The target is a phage protein, or possibly one domain of it, with this sequence: MIKLEIFNKKEKKKELYEREDTSVIELEEYWKLQEKIREYINTSDDPKKTTILEMQLKFIVKLFDDENITIDFLKKNIPSKKLNDTLVSVFREISPEEYEDEDSGDEEAK

The starting antibody Fv, numbered sequentially along its heavy chain (HC) and light chain (LC), is: VH: QVQLVQSGAEVKKPGASVKVSCKASGYTFTSSEMHWVRQAPGQGLEWMGYINPESGDTKYNEKFKGKATMTSDTSASTAYMELSSLRSDDTAVYYCARPALFNYGGLTYWGQGTTVTVSS VL: DIVMTQSPSTLSASVGDRVTITCKASQSVGQLWAWYQQKPGKAPKLLISDLSNLQSGVPSRFSGSGSGTEFTLTISSLQPDDFATYFCQQNVKQTWTFGQGTKLEIK

This is the structural model for those sequences.
Amino acid sequence: MIKLEIFNKKEKKKELYEREDTSVIELEEYWKLQEKIREYINTSDDPKKTTILEMQLKFIVKLFDDENITIDFLKKNIPSKKLNDTLVSVFREISPEEYEDEDSGDEEAK
Amino acid sequence: QVQLVQSGAEVKKPGASVKVSCKASGYTFTSSEMHWVRQAPGQGLEWMGYINPESGDTKYNEKFKGKATMTSDTSASTAYMELSSLRSDDTAVYYCARPALFNYGGLTYWGQGTTVTVSS
Amino acid sequence: DIVMTQSPSTLSASVGDRVTITCKASQSVGQLWAWYQQKPGKAPKLLISDLSNLQSGVPSRFSGSGSGTEFTLTISSLQPDDFATYFCQQNVKQTWTFGQGTKLEIK
């Protein structure tokens, strides 16, 4: 299950959105997102975090396919200090190999 | 689990060439650029360039144009870097490396390094 | 090309100290900077990249900050495992350059 947890400021409560794991097509769309971000960084004189964030949020909106999940909704209801954790919680479930060996704890074999 | 495994150490004479390999596993090889970075003995890190394995497109640090040639073999999930016309100052450890998800400004995964020694 | 200059070149400190390593760029690198740790005989390890602001897998005692032409790596409470050489890096317009390195010696 891929989970998106947000804090709904209007309702003053946590909300959890879930969907099933990605299909192969959705995994391919995730890889295309990463290529697009890479190309943006590689070709821009002054790449912006906000531009990269928009690309990431657009992908999440499409991934969940929920009328309540819009870019504006996510921007308003993800606490700024939780943004990274929120993105990682979604993308780790799509591509877990990118995250499992970043653990600084027991990495003796690396 | 992402792994980059490089070919073994090489000892070469001046004027020879060397081809270093970097075999990738644990991810889709064409989903990420592969960078090459060198480190001469007792010195810092020096970026050499990268290859996009999907398109074959390359970008070289100007210092290494004509010296280094980067290629890849997608069926083998392997990147290659060839150094031509070796000189003693090409003696270094050569690393392959790739960026990771959400670390777009840096290189997260590194090979173990390949020592190339050029001596007469 | 953007020249990256680290200071100090060598730093001696004791376990528990707070240490700061500075990198200055010859021109603005915006949000495209990173810090690496390298131990003898091993490949560099990425510690911090500001563009993504991800610190997963890096001990919480490491932090980075900076703007424009100057950015820093801070270790809030130095541990014995932190003995290493540290490099800064920028990648503006696919032109990657590293700083010359700072050797951190634990006394």

Every structure and every effect on binding described here is predicted by computation rather than measured.

We begin with HC G26D/LC K93D, which is predicted to bind about as well as the starting design, our first baseline. Both edits add negative charge, in CDR-H1 and CDR-L3. Neither design can be placed reliably on the target, so we have no contacts to interpret, and the baseline stays.

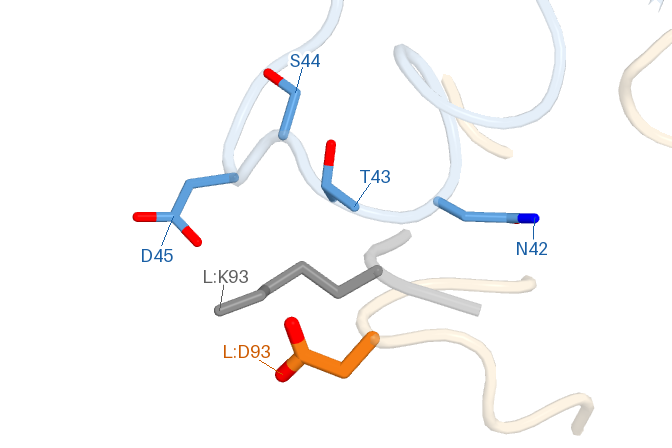
LC K93D is shown with the old side chain in gray, the new one in orange, and target N42, T43, S44 and D45 in blue. Dashes in these pictures mark polar contacts in a single prediction; only those that persist from model to model count as bonds in the text.

LC L51W, in CDR-L2, is predicted to make little difference. With a large aromatic ring in place of leucine, the antibody's position remains uncertain, and we keep the leucine.

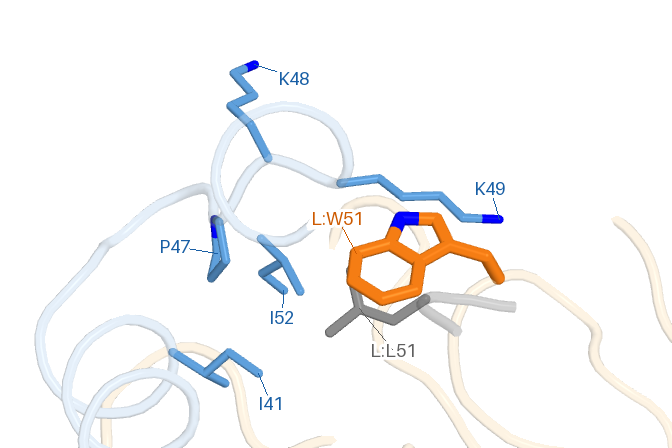
LC L51W appears with target I41, P47, K48, K49 and I52.

Next comes HC T108E, which is predicted to bind worse. It puts an acid into CDR-H3, but without a dependable pose before or after, contacts cannot tell us why that hurts. We drop it.

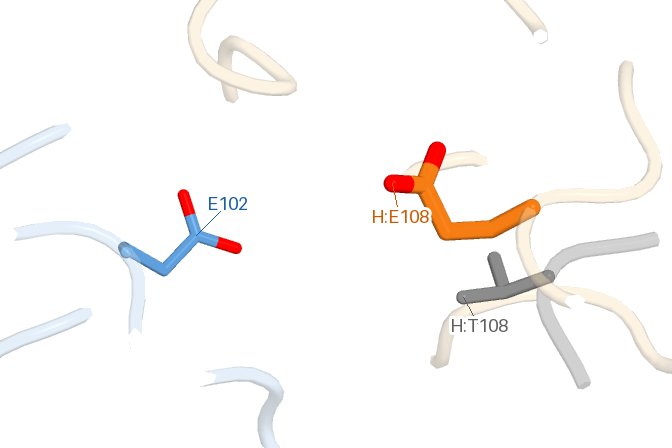
HC T108E is drawn with target E102.

LC L51M is predicted to bind better, and it becomes the baseline. We now have a credible pose, in which the methionine lies against target P47, K49 and I52. Its flexible, unbranched chain may fit this largely nonpolar surface in a way that neither leucine nor tryptophan can.

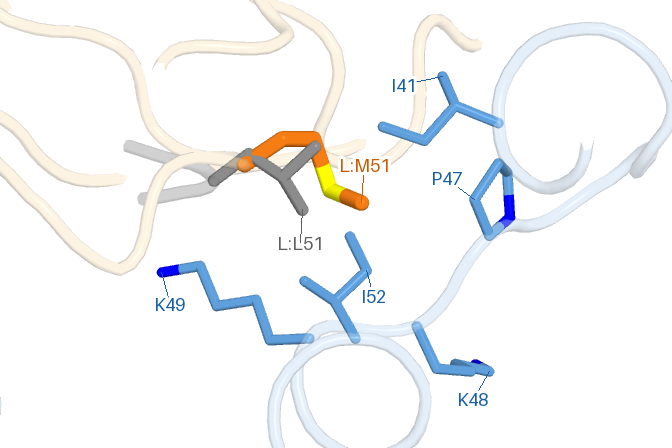
LC L51M is shown with target I41, P47, K48, K49 and I52.

The pair HC E54K/LC Q94G is predicted to be helpful. In CDR-H2, the old glutamate sits close to target E35, negative beside negative, whereas the lysine forms a salt bridge with it. In CDR-L3, the glutamine rests against target N42, which glycine only grazes. Turning repulsion into attraction is the likely explanation, but this variant cannot separate the edits. We carry both forward.

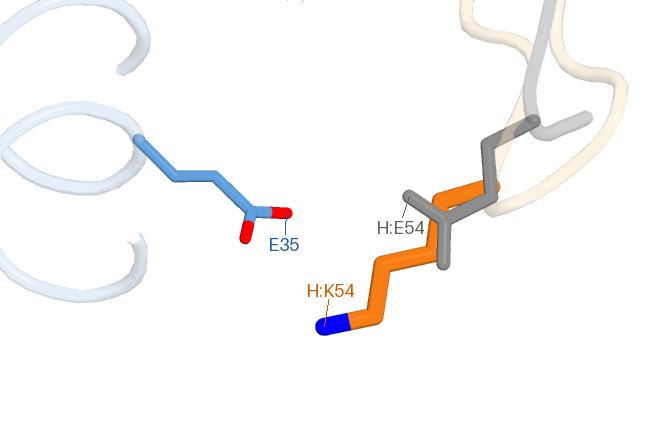
HC E54K appears with target E35.

With LC N91L, in CDR-L3, the antibody is predicted to bind worse. Leucine presses against target I41, which the asparagine hardly reaches, and HC Y50 comes to rest on target N42. Elsewhere, though, HC V2 loses target E97 and HC T28 loses target W31. The local gain may cost more than it brings, and we keep the asparagine.

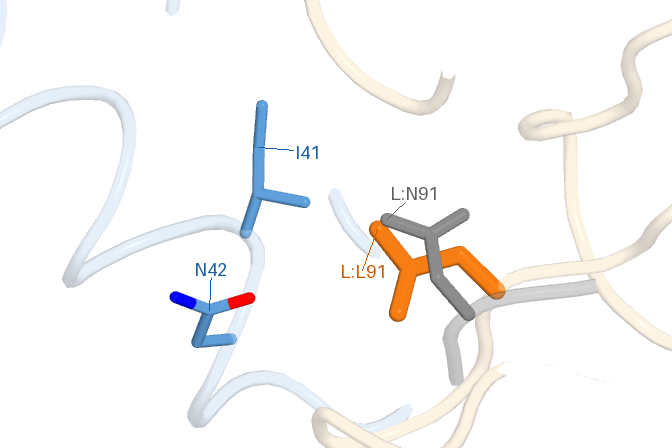
LC N91L is drawn with target I41 and N42.

HC F102I, in CDR-H3, is predicted to be harmful. The phenylalanine lies against target E98 and Y99. With isoleucine the pose shifts, the side chain meets target L87, V88 and F91, and HC L101 picks up target Y30. These look like sensible hydrophobic pairings, so the contacts do not explain the result. The phenylalanine stays.

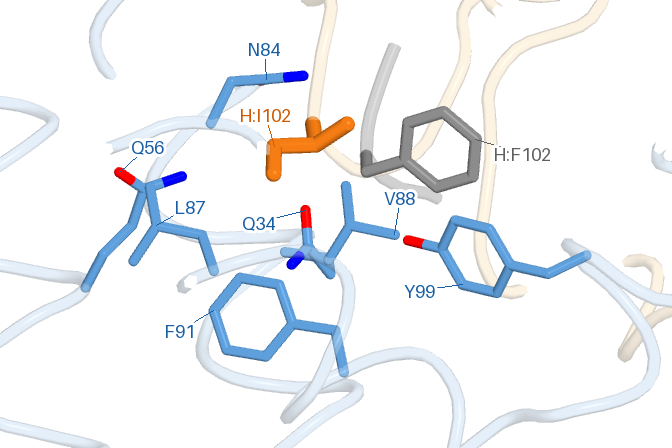
HC F102I is shown with target Q34, Q56, N84, L87, V88, F91 and Y99.

Further along that loop, HC Y104H is predicted to be harmless, with no clear gain. Like tyrosine, histidine hydrogen-bonds to target Q34 and sits against Q34, I37 and I41, and it also touches target R38. Either polar ring seems able to serve on this helix. The baseline keeps its tyrosine.

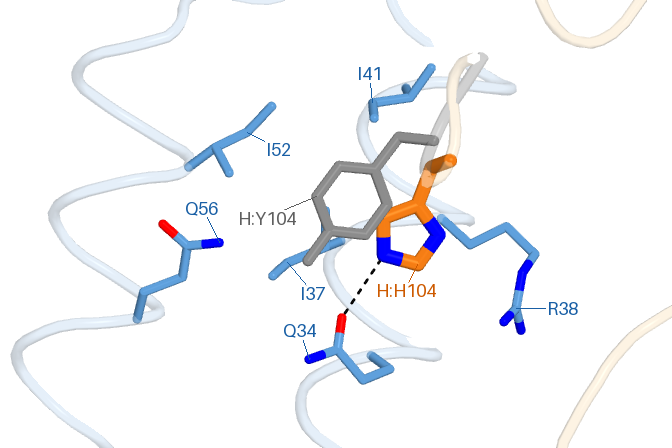
HC Y104H appears with target Q34, I37, R38, I41, I52 and Q56.

Now take LC Q31F, in CDR-L1, which is predicted to bind better. Glutamine touches target K49, while phenylalanine covers both K49 and I52, plausibly a better match for isoleucine and the hydrocarbon stem of lysine. The pose also shifts. HC F102 leaves target E98 for the hydrophobic patch of L87, V88 and F91, LC L32 loses target P47, and LC D50 loses a backbone hydrogen bond with target K49. Some of the benefit may therefore arise far from the edit. This is our new baseline.

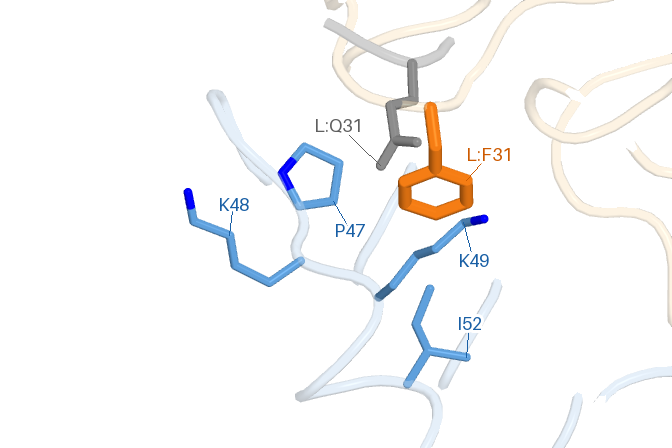
LC Q31F is drawn with target P47, K48, K49 and I52.

HC P99W, near the base of CDR-H3, is predicted to bind worse. Proline rests on target R38, and tryptophan extends that contact to I41 and N42, but the antibody moves. HC S31 gains a backbone hydrogen bond with target R38, and LC L32 regains target P47. In exchange, HC T28 and HC S31 come away from target W31, and HC Y50 loses its hydrogen bond to target N42. The ring is probably too bulky here, so proline stays.

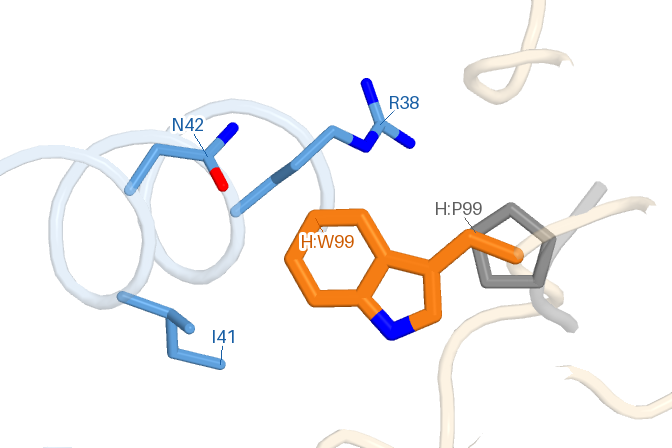
HC P99W is shown with target R38, I41 and N42.

The combination HC A100W/LC D50E is predicted to be harmful. In CDR-H3, the alanine only brushes target R38 and E98, while tryptophan leans on target Y99. In CDR-L2, glutamate turns a faint contact with target K49 into a salt bridge. As the pose moves, HC V2 engages target E97 and E98 more closely, and HC E33 trades packing for a salt bridge with target R38. However, the hydrogen bonds from HC Y50 to target N42 and from HC L101 to target E98 disappear. Those losses may outweigh the gains, though we cannot blame either edit alone. We keep neither.

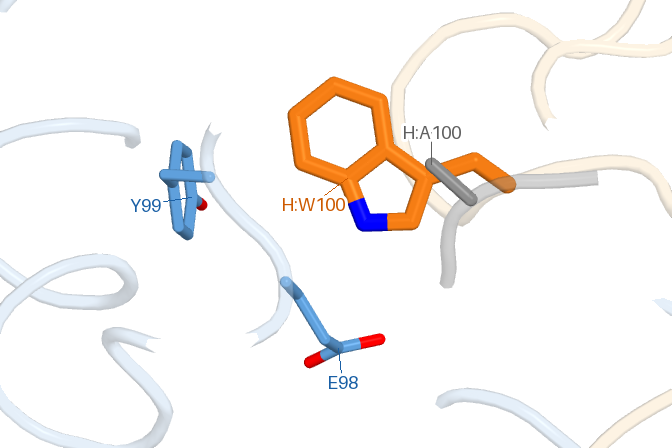
HC A100W appears with target E98 and Y99.

HC Y104D/LC L32F is predicted to bind far worse, and the variant no longer has a reliable pose. In the baseline, HC Y104 hydrogen-bonds to target Q34 and Q56, makes a backbone hydrogen bond with R38, and covers I37 and I41. LC L32, in CDR-L1, also touches target I41. A short, charged aspartate seems a poor substitute for that ring, but the larger phenylalanine could contribute too. Both edits are dropped.

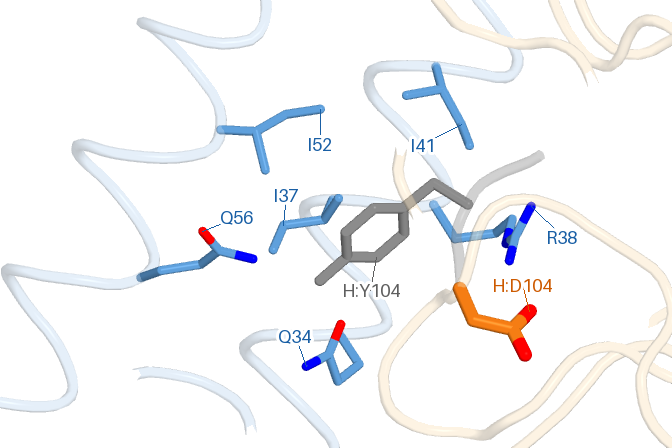
HC Y104D is laid onto the baseline's pose, with target Q34, I37, R38, I41, I52 and Q56.

Back in CDR-L3, LC G94A is predicted to leave binding about the same. Glycine skims target I41 and N42, and alanine sits more firmly on N42. Meanwhile HC Y50 loses its hydrogen bond to that residue, and LC K93 loses its packing against target T43 and D45. The changes may roughly cancel, and glycine remains.

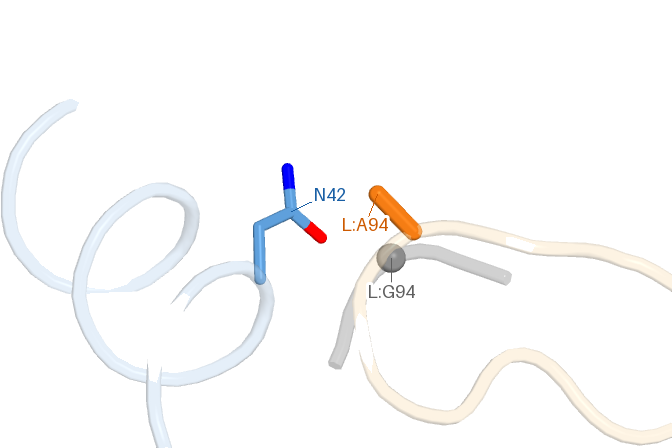
LC G94A is drawn with target N42.

The CDR-H3 variant HC L101N/N103K is predicted to bind worse. HC N101 keeps the leucine's contacts with target Q34 and E98 and adds a hydrogen bond to E98. HC K103, however, finds no steady partner, where the asparagine has a backbone hydrogen bond with target R38. In the shifted pose, HC Y104 also loses its bond with R38, and HC F102 slips from target L87 and V88 toward E98. Together the edits seem to unseat the loop, so we leave them behind.

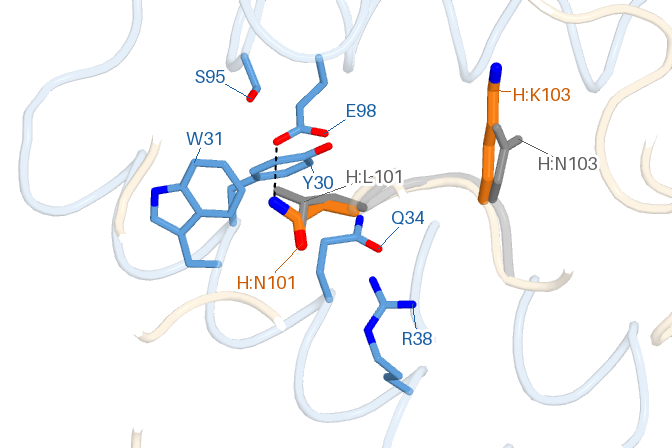
HC L101N/N103K is shown with target Y30, W31, Q34, R38, S95 and E98.

LC G94H is predicted to be harmful. Histidine does more locally than glycine, touching target N42 and T43 and hydrogen-bonding to the N42 backbone. But its neighbor, LC K93, loses contact with target T43 and its salt bridge to D45. That bridge survives with alanine, which may explain why the smaller side chain is tolerated. We stay with glycine.

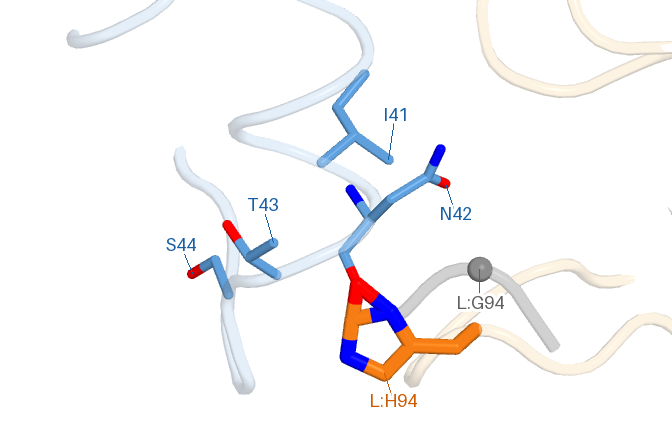
LC G94H appears with target I41, N42, T43 and S44.

In CDR-H1, HC S31V is predicted to be helpful, and it joins the baseline. Serine and valine both lie against target W31, so no new partner accounts for the change. Presumably valine offers the indole ring more nonpolar surface than a small hydroxyl side chain does.

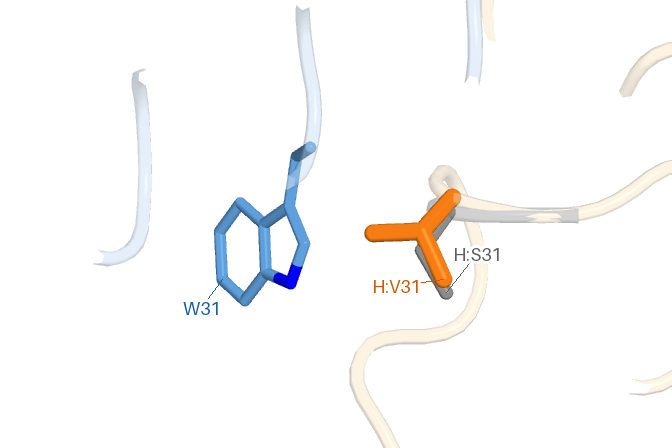
HC S31V is drawn with target W31.

HC P99Y/Y109N, at the two ends of CDR-H3, is predicted to bind far worse. The proline's contact with target R38 gives way to a glancing touch on I41. HC Y109 rests on target E98 and hydrogen-bonds to the backbone of E97 and E98, whereas asparagine scarcely reaches target E100. HC Y50 and HC L101 lose their hydrogen bonds as well, and HC F102 loses target L87. Either edit could be disturbing the loop, and neither is kept.

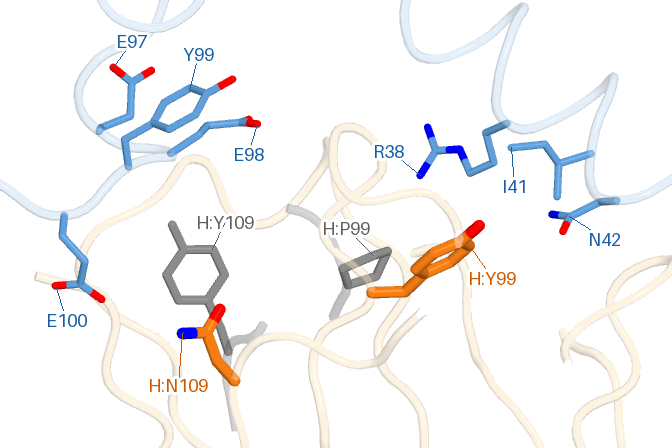
HC P99Y/Y109N is shown with target R38, I41, N42, E97, E98, Y99 and E100.

With HC P99Q/Y104E, the antibody is predicted to bind worse. Glutamine retains little of the proline's contact with target R38. Glutamate still reaches target I37 and I41, but it lacks the tyrosine's hydrogen bonds and brings a charge to a nonpolar surface. HC E33 also leaves target R38, and both it and HC Y50 lose their hydrogen bonds to target N42. Both edits may share the cost, and the baseline stands.

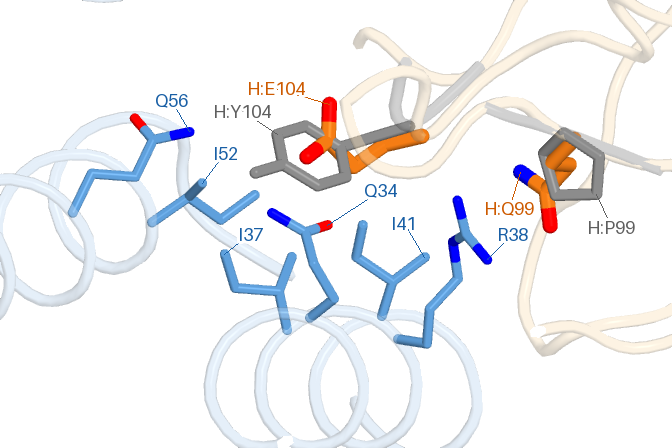
HC P99Q/Y104E appears with target Q34, I37, R38, I41, I52 and Q56.

The best design in the series thus carries HC S31V/E54K and LC Q31F/L51M/Q94G. It has a confidently modelled interface and is predicted to bind far better than the start. Its sequence is: VH: QVQLVQSGAEVKKPGASVKVSCKASGYTFTVSEMHWVRQAPGQGLEWMGYINPKSGDTKYNEKFKGKATMTSDTSASTAYMELSSLRSDDTAVYYCARPALFNYGGLTYWGQGTTVTVSS VL: DIVMTQSPSTLSASVGDRVTITCKASQSVGFLWAWYQQKPGKAPKLLISDMSNLQSGVPSRFSGSGSGTEFTLTISSLQPDDFATYFCQQNVKGTWTFGQGTKLEIK

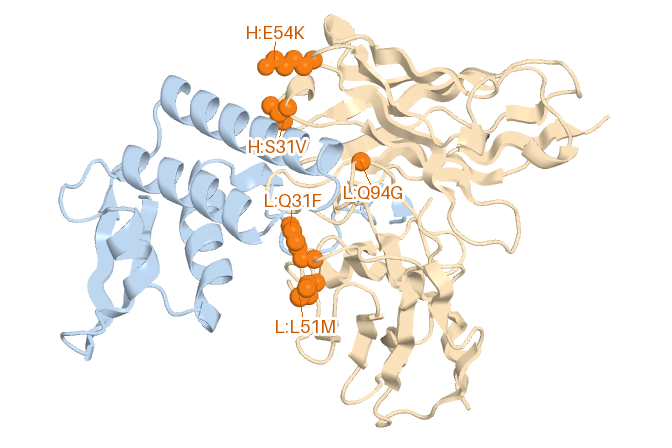
The whole final complex is shown with the target in pale blue, the binder in pale orange, and the side chains that differ from the start as orange spheres.

So what does this target want from a binder? The predictions favor a CDR-H3 that carries the center of the interface. That means a polar ring at HC 104 against target Q34, I37 and I41, phenylalanine at HC 102 on target L87, V88 and F91, and a compact proline at HC 99 beside target R38. They favor preserving the hold of HC R98, L101 and Y109 on target E98, the hydrogen bonds from HC E33 and Y50 to target N42, and the salt bridge from LC K93 to target D45.

Around that center, they favor nonpolar side chains of a suitable shape: methionine at LC 51 and phenylalanine at LC 31 for target K49 and I52, and valine at HC 31 for target W31. Lysine at HC 54, facing target E35, is favored together with glycine at LC 94, where alanine is also tolerated.

The predictions argue against bulky residues at HC 99, histidine at LC 94 and leucine at LC 91. Acids at HC 104 also look unfavorable, although they appear only in paired edits. Above all, avoid judging an edit by its own contacts, because a side chain that touches more of this target is often predicted to weaken binding when contacts elsewhere are lost.